# Mutating a minibinder against a Roseovarius SRPBCC family protein

The target was an SRPBCC family protein from an unclassified Roseovarius.

Target sequence: MQFKGREDIEAPIDQVFAEITDFKRFERGAMRRGADVQRTDTMAEPGVGMTWQSRFKLRGRMRDLSLRLCELDPPNGIVLGAEAATVEALMRVELVSLSRARTRLSVDLGITPRNLAGRLMIQSMKLAKGNLSKRFNLRLAEYAMDVENRHKRTA

Starting binder sequence: MFFFFFFFDDGDDTDALAAEYYRQFAAIIAQFYRQNNRNLSREEREEVEEVIEEYREAARAYARR

Folding the sequences together gives this model.
Amino acid sequence: MQFKGREDIEAPIDQVFAEITDFKRFERGAMRRGADVQRTDTMAEPGVGMTWQSRFKLRGRMRDLSLRLCELDPPNGIVLGAEAATVEALMRVELVSLSRARTRLSVDLGITPRNLAGRLMIQSMKLAKGNLSKRFNLRLAEYAMDVENRHKRTA
Amino acid sequence: MFFFFFFFDDGDDTDALAAEYYRQFAAIIAQFYRQNNRNLSREEREEVEEVIEEYREAARAYARR
């Protein structure tokens, strides 16, 4: 099951790349929402091989999520992988420079089942695919606006 | 960019619509389970039963909001 979105951001590609790789900001955001998030690698610098373990509440139940940085291609993008008990996901974030001050951000999120429960969950999600896609695109638009606004305040 | 950003925000969905989706999800999975449980391993039965229960709990929670 896939979700795709695209946003044009009034910021240089290097600034947008710095935003999407600011993993500490994402960690803090998750913790503000009540998740426990910890690095599980020993790397001194960011790079492929970074991993996280997270525990959070979803639909009234505590869930575990493992995350990994699969690709890092400055300034063009990243690939993040995630694994949960029933599903796994791959998120590809690609950046294209439209001009010195404009960047196109594209996100491709794929979700695949790991077991029977995962297959049933994904099949049920297809009944709500339209609403889930709308939520995905709304969140992407909100993120893009946040990135653009932060750039404007610091430029 | 973390997976949390897209799936763990309490978004703009109406509570009644969310409750109805979760009721429908649970019903579909329960029907599958009734038709197939003899062909499932013990682990598979436990997994499917947990999903059904989770979705029914979610439906009740959204119906109360």
């Amino acid at each position: 099951m896939q979700f795709k979105g695209r946003e044009d951001i009034e910021a240089p590609i290097d600034q947008v790349f710095a935003e999407i790789t600011d993993f500490k900001r994402f960690e803090r955001g998750a913790m503000r929402r009540g998740a426990d998030v910890q690095r599980t690698d020993t790397m001194a610098e960011p790079g492929v091989g970074m991993t996280w373990q997270s525990r959070f509440k979803l639909r009234g139940r505590m869930r575990d999520l493992s995350l990994r940085l699969c690709e890092l291609d400055p300034p063009n993008g990243i690939v993040l992988g995630a694994e949960a008990a029933t599903v796994e996901a791959l998120m590809r974030v690609e950046l294209v420079s439209l001009s010195r001050a404009r960047t196109r951000l594209s996100v491709d999120l794929g979700i695949t089942p790991r077991n029977l429960a995962g297959r049933l969950m994904i099949q049920s999600m297809k009944l709500a695919k339209g609403n889930l896609s709308k939520r995905f695109n709304l969140r992407l638009a909100e993120y893009a606006m946040d990135v653009e606004n932060r750039h404007k305040r610091t430029a | 960019m973390f997976f949390f950003f897209f799936f763990f925000d309490d978004g703009d969905d109406t509570d009644a619509l969310a409750a109805e989706y979760y009721r429908q999800f649970a019903a579909i999975i329960a029907q599958f389970y009734r038709q197939n449980n003899r062909n499932l391993s013990r682990e598979e039965r436990e997994e499917v039963e947990e999903v059904i229960e989770e979705y029914r709990e979610a439906a009740r929670a959204y119906a109360r909001r």

All structures and effects on binding below are a prediction model's presumably reasonable guesses, and none was measured.

## 1. F3L and L40Q

The F3L/L40Q mutant showed reduced predicted binding and was dropped. In the baseline, binder Phe3 lay against target Leu67, Ala89 and Leu109, and binder Leu40, in a loop, met target Leu116. The mutant could not be placed reliably. Shrinking one hydrophobic side chain or making the other polar could each have been responsible.

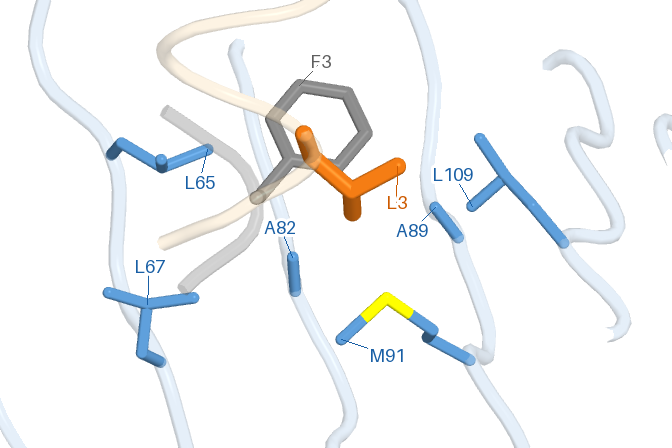
F3L beside target Leu67, Ala89 and Leu109, with the old side chain gray, the new one orange and target residues blue. Throughout, dashed lines are the polar contacts of just the one model drawn; the description keeps to bonds found in a majority of the models.

## 2. M1N and Y21T

The call for M1N with Y21T was that predicted binding stayed flat, so the baseline stood. Binder Asn1 met target Phe26 as methionine had. In helix 2, Thr21 lost the tyrosine's contacts with target Ala128 and Asn131, including a hydrogen bond to the latter. Either these mattered little or rearranged helix 1 contacts compensated.

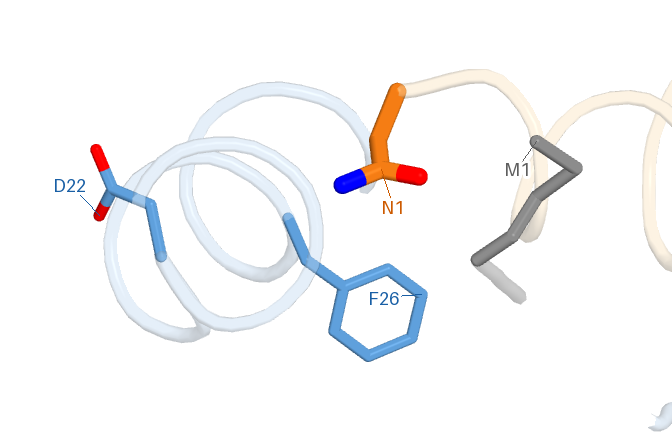
M1N near target Asp22 and Phe26, with the old binder laid onto the new pose.

## 3. F2Y and E57P

Following F2Y and E57P, the complex showed impaired predicted binding, and neither was kept. Binder Phe2 had touched target Phe26, and binder Glu57 had formed a salt bridge with target Arg61. The mutant's placement was uncertain. Proline removes that charge and may have distorted helix 3, though the tyrosine hydroxyl could also have been costly.

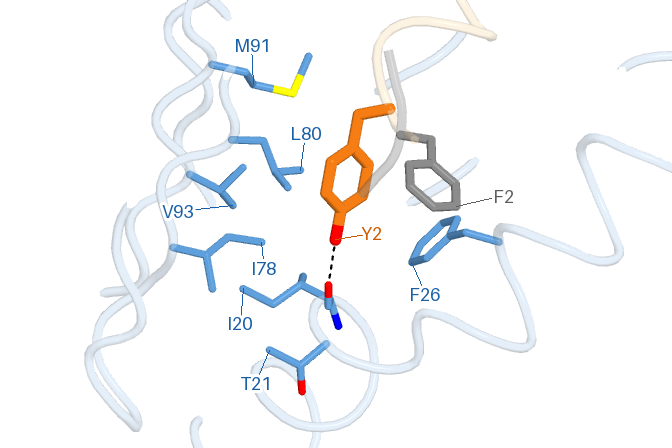
F2Y among target Ile20, Phe26, Leu80 and Met91.

## 4. E47Q and E53Q

The E47Q and E53Q mutations seemed to do nothing to predicted binding and were left behind. Binder Gln47 settled against target Asn115 and Ala117, which glutamate had only grazed, while position 53 remained at the fringe of target Arg61. Neither of these helix 3 charges appeared essential.

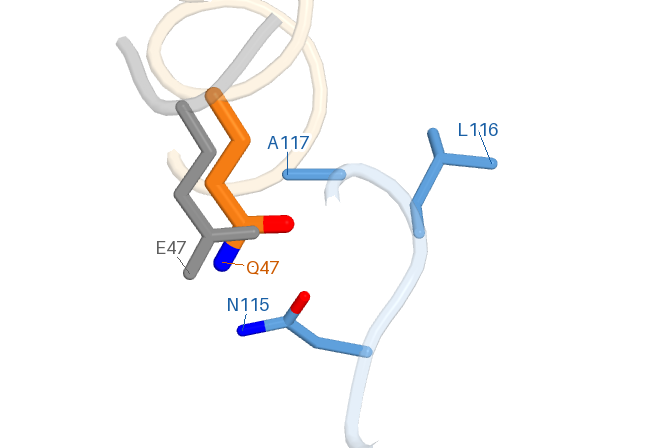
E47Q beside target Asn115, Leu116 and Ala117.

## 5. F3E and I29V

The F3E/I29V mutant was expected to bind more tightly than the baseline, and replaced it. Binder Glu3 gave up the phenylalanine's hydrophobic contacts and only brushed target Phe26 and Tyr143, while binder Val29 kept the contact with target Leu120.

The pose shifted, bringing binder Met1 against target Ile20 and Val93, and binder Phe2 against target Phe23. A charge suits a hydrophobic patch poorly, so Glu3 may have pushed helix 1 into a better arrangement, but neither mutation was tested alone.

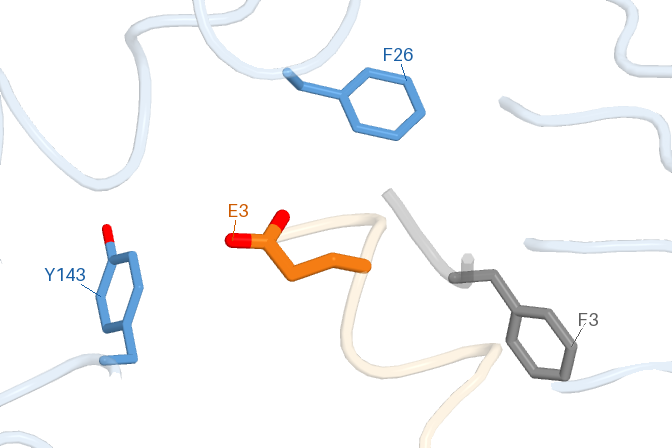
F3E near target Phe26 and Tyr143, with the old binder laid onto the new pose.

## 6. E44F

The predicted binding outlook for E44F was strongly negative, and it was discarded. Binder Glu44, in helix 3, had rested against target Leu116, and the mutant had no dependable pose. Phenylalanine would ordinarily suit a leucine neighbor, so that contact did not explain the loss.

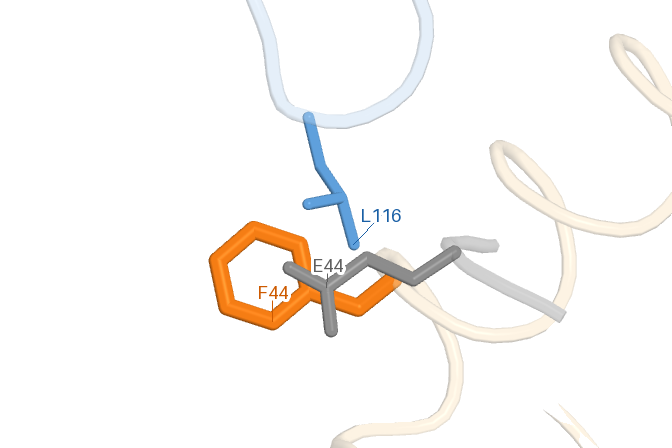
E44F beside target Leu116.

## 7. E3D

The E3D mutant showed essentially unchanged predicted binding, so Glu3 stayed. The shorter binder Asp3 formed a salt bridge with target Arg33, where glutamate had made only glancing contacts with target Phe26 and Tyr143. Pairing charges costs them some hydration, which may have cancelled the benefit.

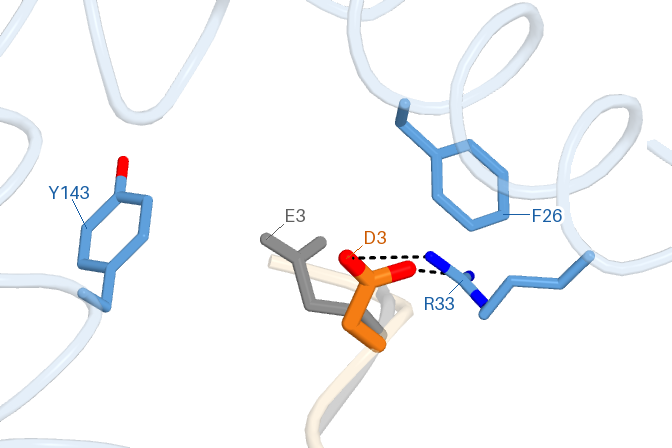
E3D with target Phe26, Arg33 and Tyr143.

## 8. E47K and V48A

For E47K with V48A, the call was that predicted binding fell sharply, and both were rejected. Binder Glu47 had contacted target Asn115, and binder Val48 had covered target Leu116 and Leu120. No trustworthy pose emerged. Alanine may have been too small to cover those leucines, although the charge reversal could also have contributed.

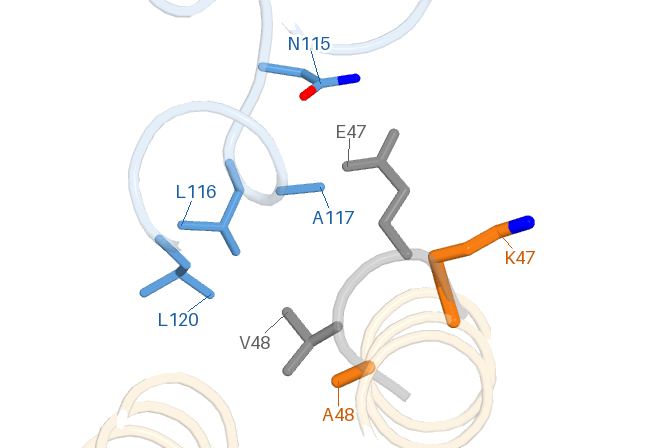
E47K and V48A near target Asn115, Leu116 and Leu120, with the mutant laid onto the earlier design's pose.

## 9. I28L

Following I28L, the complex showed greatly improved predicted binding, and this mutant became the baseline. Binder Ile28, in helix 2, had touched target Leu127, and Leu28 reached target Gln123 as well. Leucine branches farther from the backbone and favors helices more than isoleucine does, so it plausibly fitted the target helix better while steadying its own.

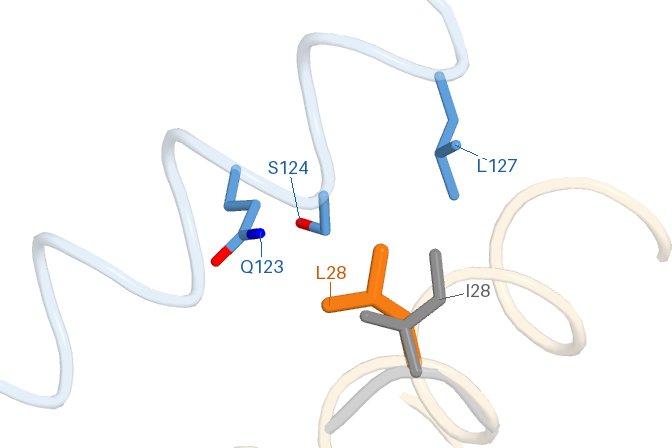
I28L beside target Gln123, Ser124 and Leu127.

## 10. F6G and G11E

The F6G/G11E pair seemed to make no difference to modelled binding and was not adopted. Binder position 6 lost its ring's contacts with target Phe56 and Leu65 but made a backbone hydrogen bond to target Arg139. Binder Gly11 had skimmed target Arg135, and Glu11 found no lasting partner. New polar contacts, including a salt bridge from binder Asp9 to target Arg33, may have offset the lost packing.

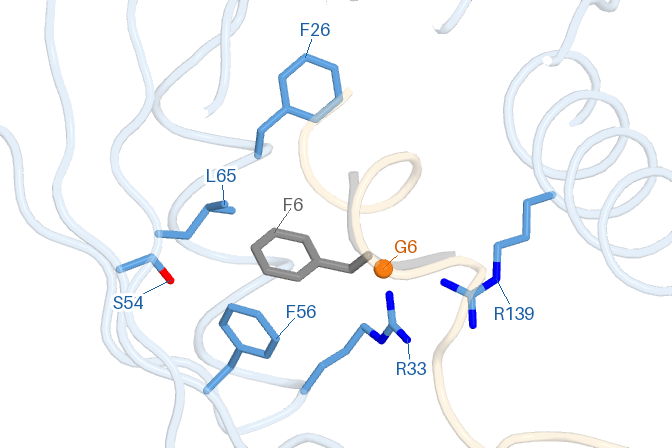
F6G with target Arg33, Phe56, Leu65 and Arg139.

## 11. F4N and F6I

The F4N/F6I mutant was expected to bind about as tightly as the baseline, which was retained. Binder Phe4 had nestled among target Met91, Phe136, Arg139, Leu140 and Tyr143. Asn4 instead hydrogen-bonded to target Arg33 and made a backbone hydrogen bond to Arg139. Binder position 6 moved from target Phe56 and Leu65 to Leu67. Helix 1 again appeared able to trade packing for polar contacts.

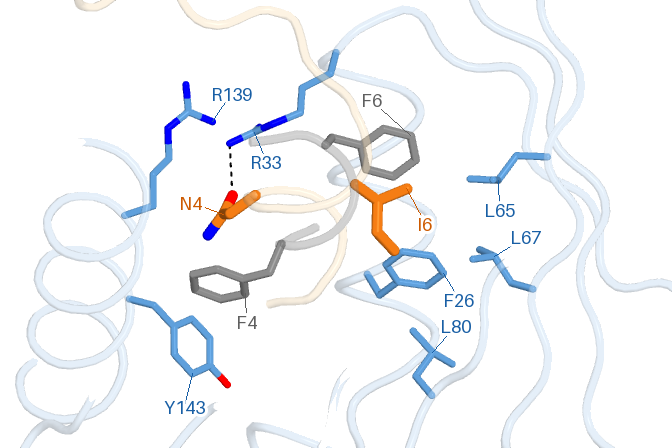
F4N and F6I with target Arg33, Leu67, Arg139 and Tyr143.

## 12. F7M and V51L

The predicted binding outlook for F7M with V51L was positive, and both entered the baseline. Binder Met7 kept contacts with target Leu132, Phe136 and Arg139 and a backbone hydrogen bond to Arg135, but left the target's Phe3 and Leu109. Binder Leu51 stayed on target Met121 and exchanged Ala117 for Leu120. Flexible methionine or longer leucine may have fitted better, but their contributions could not be separated.

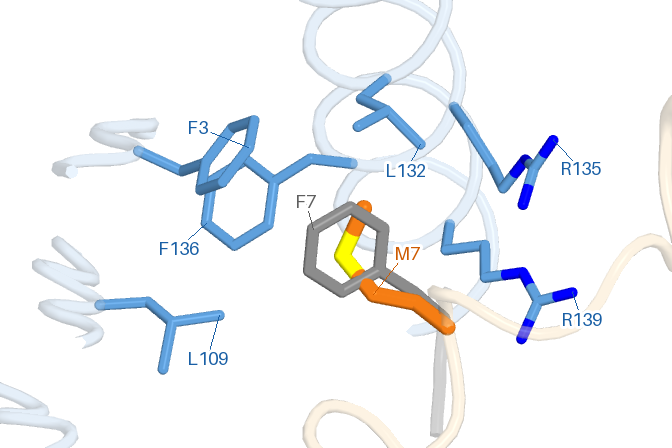
F7M among target Leu132, Arg135, Phe136 and Arg139.

## 13. F2M and F32Y

The F2M/F32Y mutant showed about the same predicted binding and was set aside. Binder Met2 still met target Phe23, Phe26, Trp52, Leu67 and Leu80, losing only Arg68. Binder Tyr32 lay against target Leu116 and Leu120 as phenylalanine had. The preserved hydrophobic contacts probably explained the tolerance.

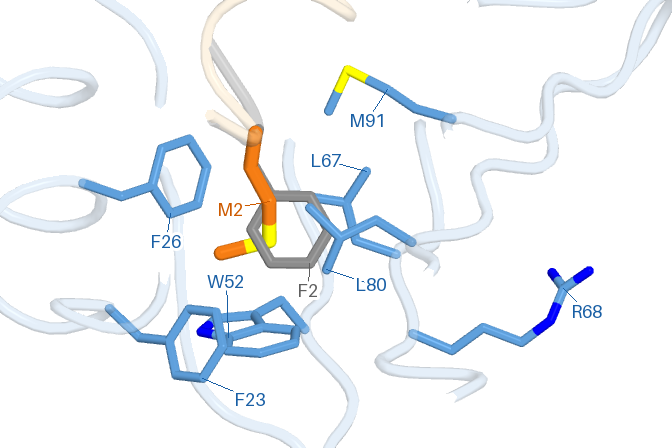
F2M among target Phe23, Phe26, Trp52, Leu67 and Leu80.

## 14. Y22L and E50R

The call for Y22L with E50R was a steep drop in predicted binding, so the baseline held. Binder Leu22 scarcely reached target Arg59, against which tyrosine had rested. Binder Arg50 lost the glutamate's salt bridge to target Arg61 and put like charges near each other. The binder's loop residues Asp9, Asp12 and Asp13 also lost polar contacts, suggesting that the disturbance spread.

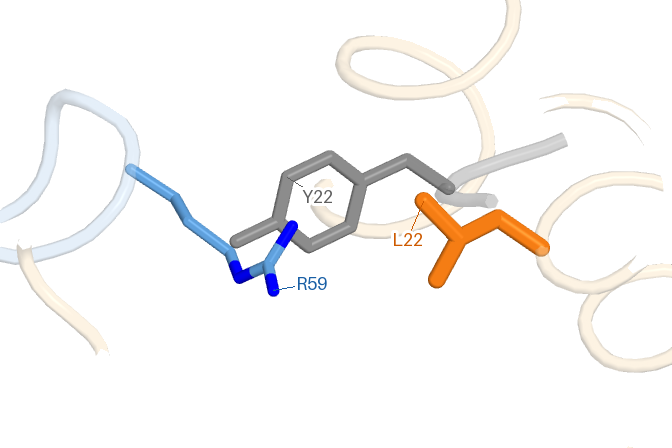
Y22L beside target Arg59.

## 15. F6I and E44Y

Following F6I and E44Y, predicted binding was severely impaired, and neither was carried forward. Binder Ile6 kept target Phe56 but lost Phe26 and Leu65, while binder Tyr44 still touched target Leu116. F6I had been tolerated alongside F4N, and E44F alone had been damaging, so suspicion fell on the ring at position 44.

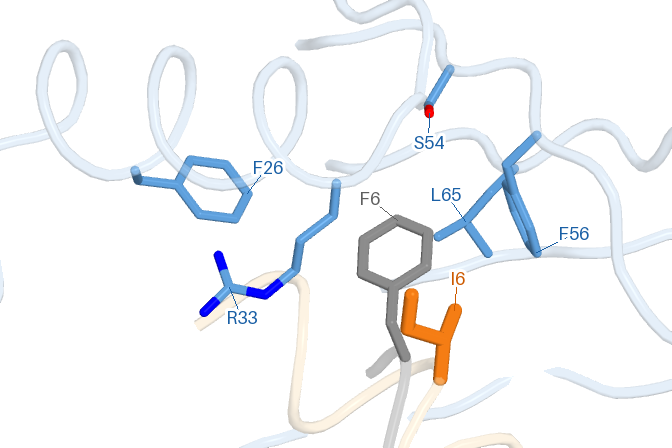
F6I near target Phe26, Phe56 and Leu65.

## 16. F5R and E44F

The F5R and E44F mutations seemed to hurt predicted binding badly and were dropped. Binder Phe5 had filled a pocket that included target Leu67, Leu80, Ala89, Met91 and Leu109. Arg5 lay against target Phe56 instead, in a shifted pose, while binder Phe44 kept the contact with target Leu116. The pocket probably disfavored a charge, but E44F could have caused the loss by itself.

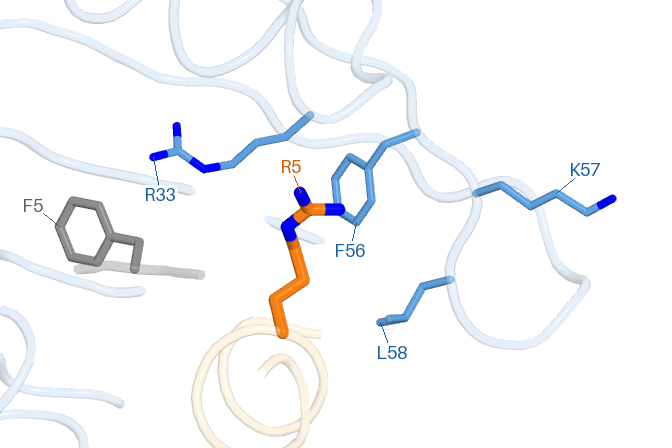
F5R near target Arg33, Phe56 and Leu58, with the old binder laid onto the new pose.

## 17. Q24E and E54K

The Q24E/E54K mutant was expected to bind far more weakly than the baseline and was rejected. Binder Gln24 had hardly met target Leu127, whereas binder Glu54 had formed salt bridges with target Arg59, Arg61 and Arg63. The mutant could not be positioned with confidence. Repulsion between lysine and those arginines seemed the likelier cause.

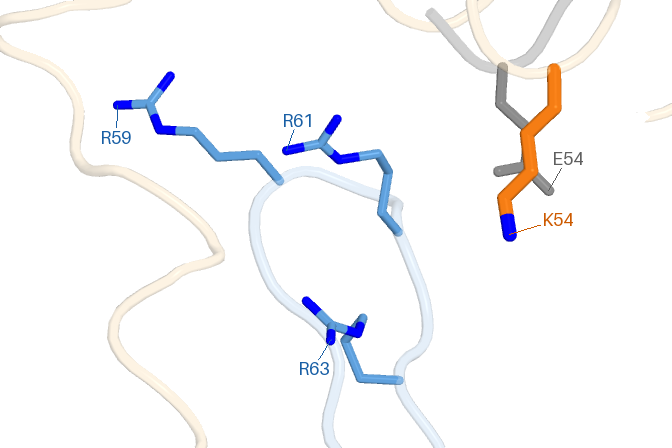
E54K with target Arg59, Arg61 and Arg63.

## The resulting design and what the target wanted

The best design was mutant 12, which carried F3E, F7M, I28L, I29V and V51L. It had a confidently modelled interface and was predicted to bind far better than the starting binder.

Final binder sequence: MFEFFFMFDDGDDTDALAAEYYRQFAALVAQFYRQNNRNLSREEREEVEELIEEYREAARAYARR

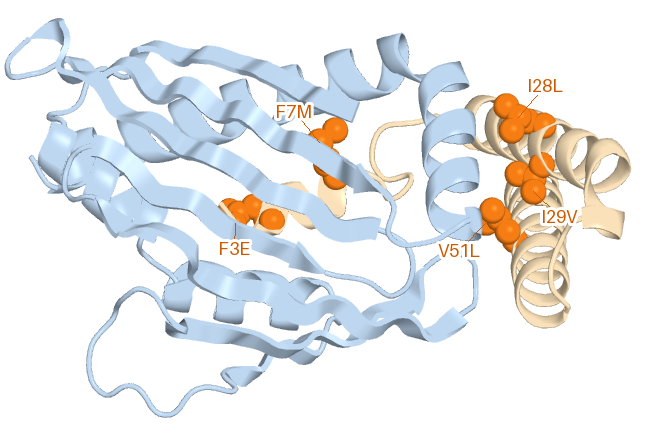
The whole final complex, with the target pale blue, the binder pale orange and side chains that differ from the start as orange spheres.

The predictions favored a largely hydrophobic binder N-terminus, with Met1, Phe2, Phe4, Phe5, Phe6, Met7 and Phe8 against nonpolar residues of the target's strands and helices. Position 3 accepted either acidic residue, and positions 2, 4 and 6 could lose their rings in some combinations.

Along the target helix from Leu116 to Ala128, they favored well-fitted hydrophobic side chains at binder positions 25, 28, 29, 32, 48 and 51. Leucine at 28 gave the only gain traced to a single mutation.

Opposite the target's arginines, they favored acids. Binder Asp12 and Asp13 paired with target Arg139 and Arg135, and binder Glu50, Glu54 and Glu57, joined by Tyr22, faced the cluster of target Arg59, Arg61 and Arg63.

The predictions argued against an aromatic residue at binder position 44. On the less certain evidence of paired mutations, they also disfavored positive charges at 5, 47, 50 and 54, smaller side chains at 22 and 48, and proline in helix 3.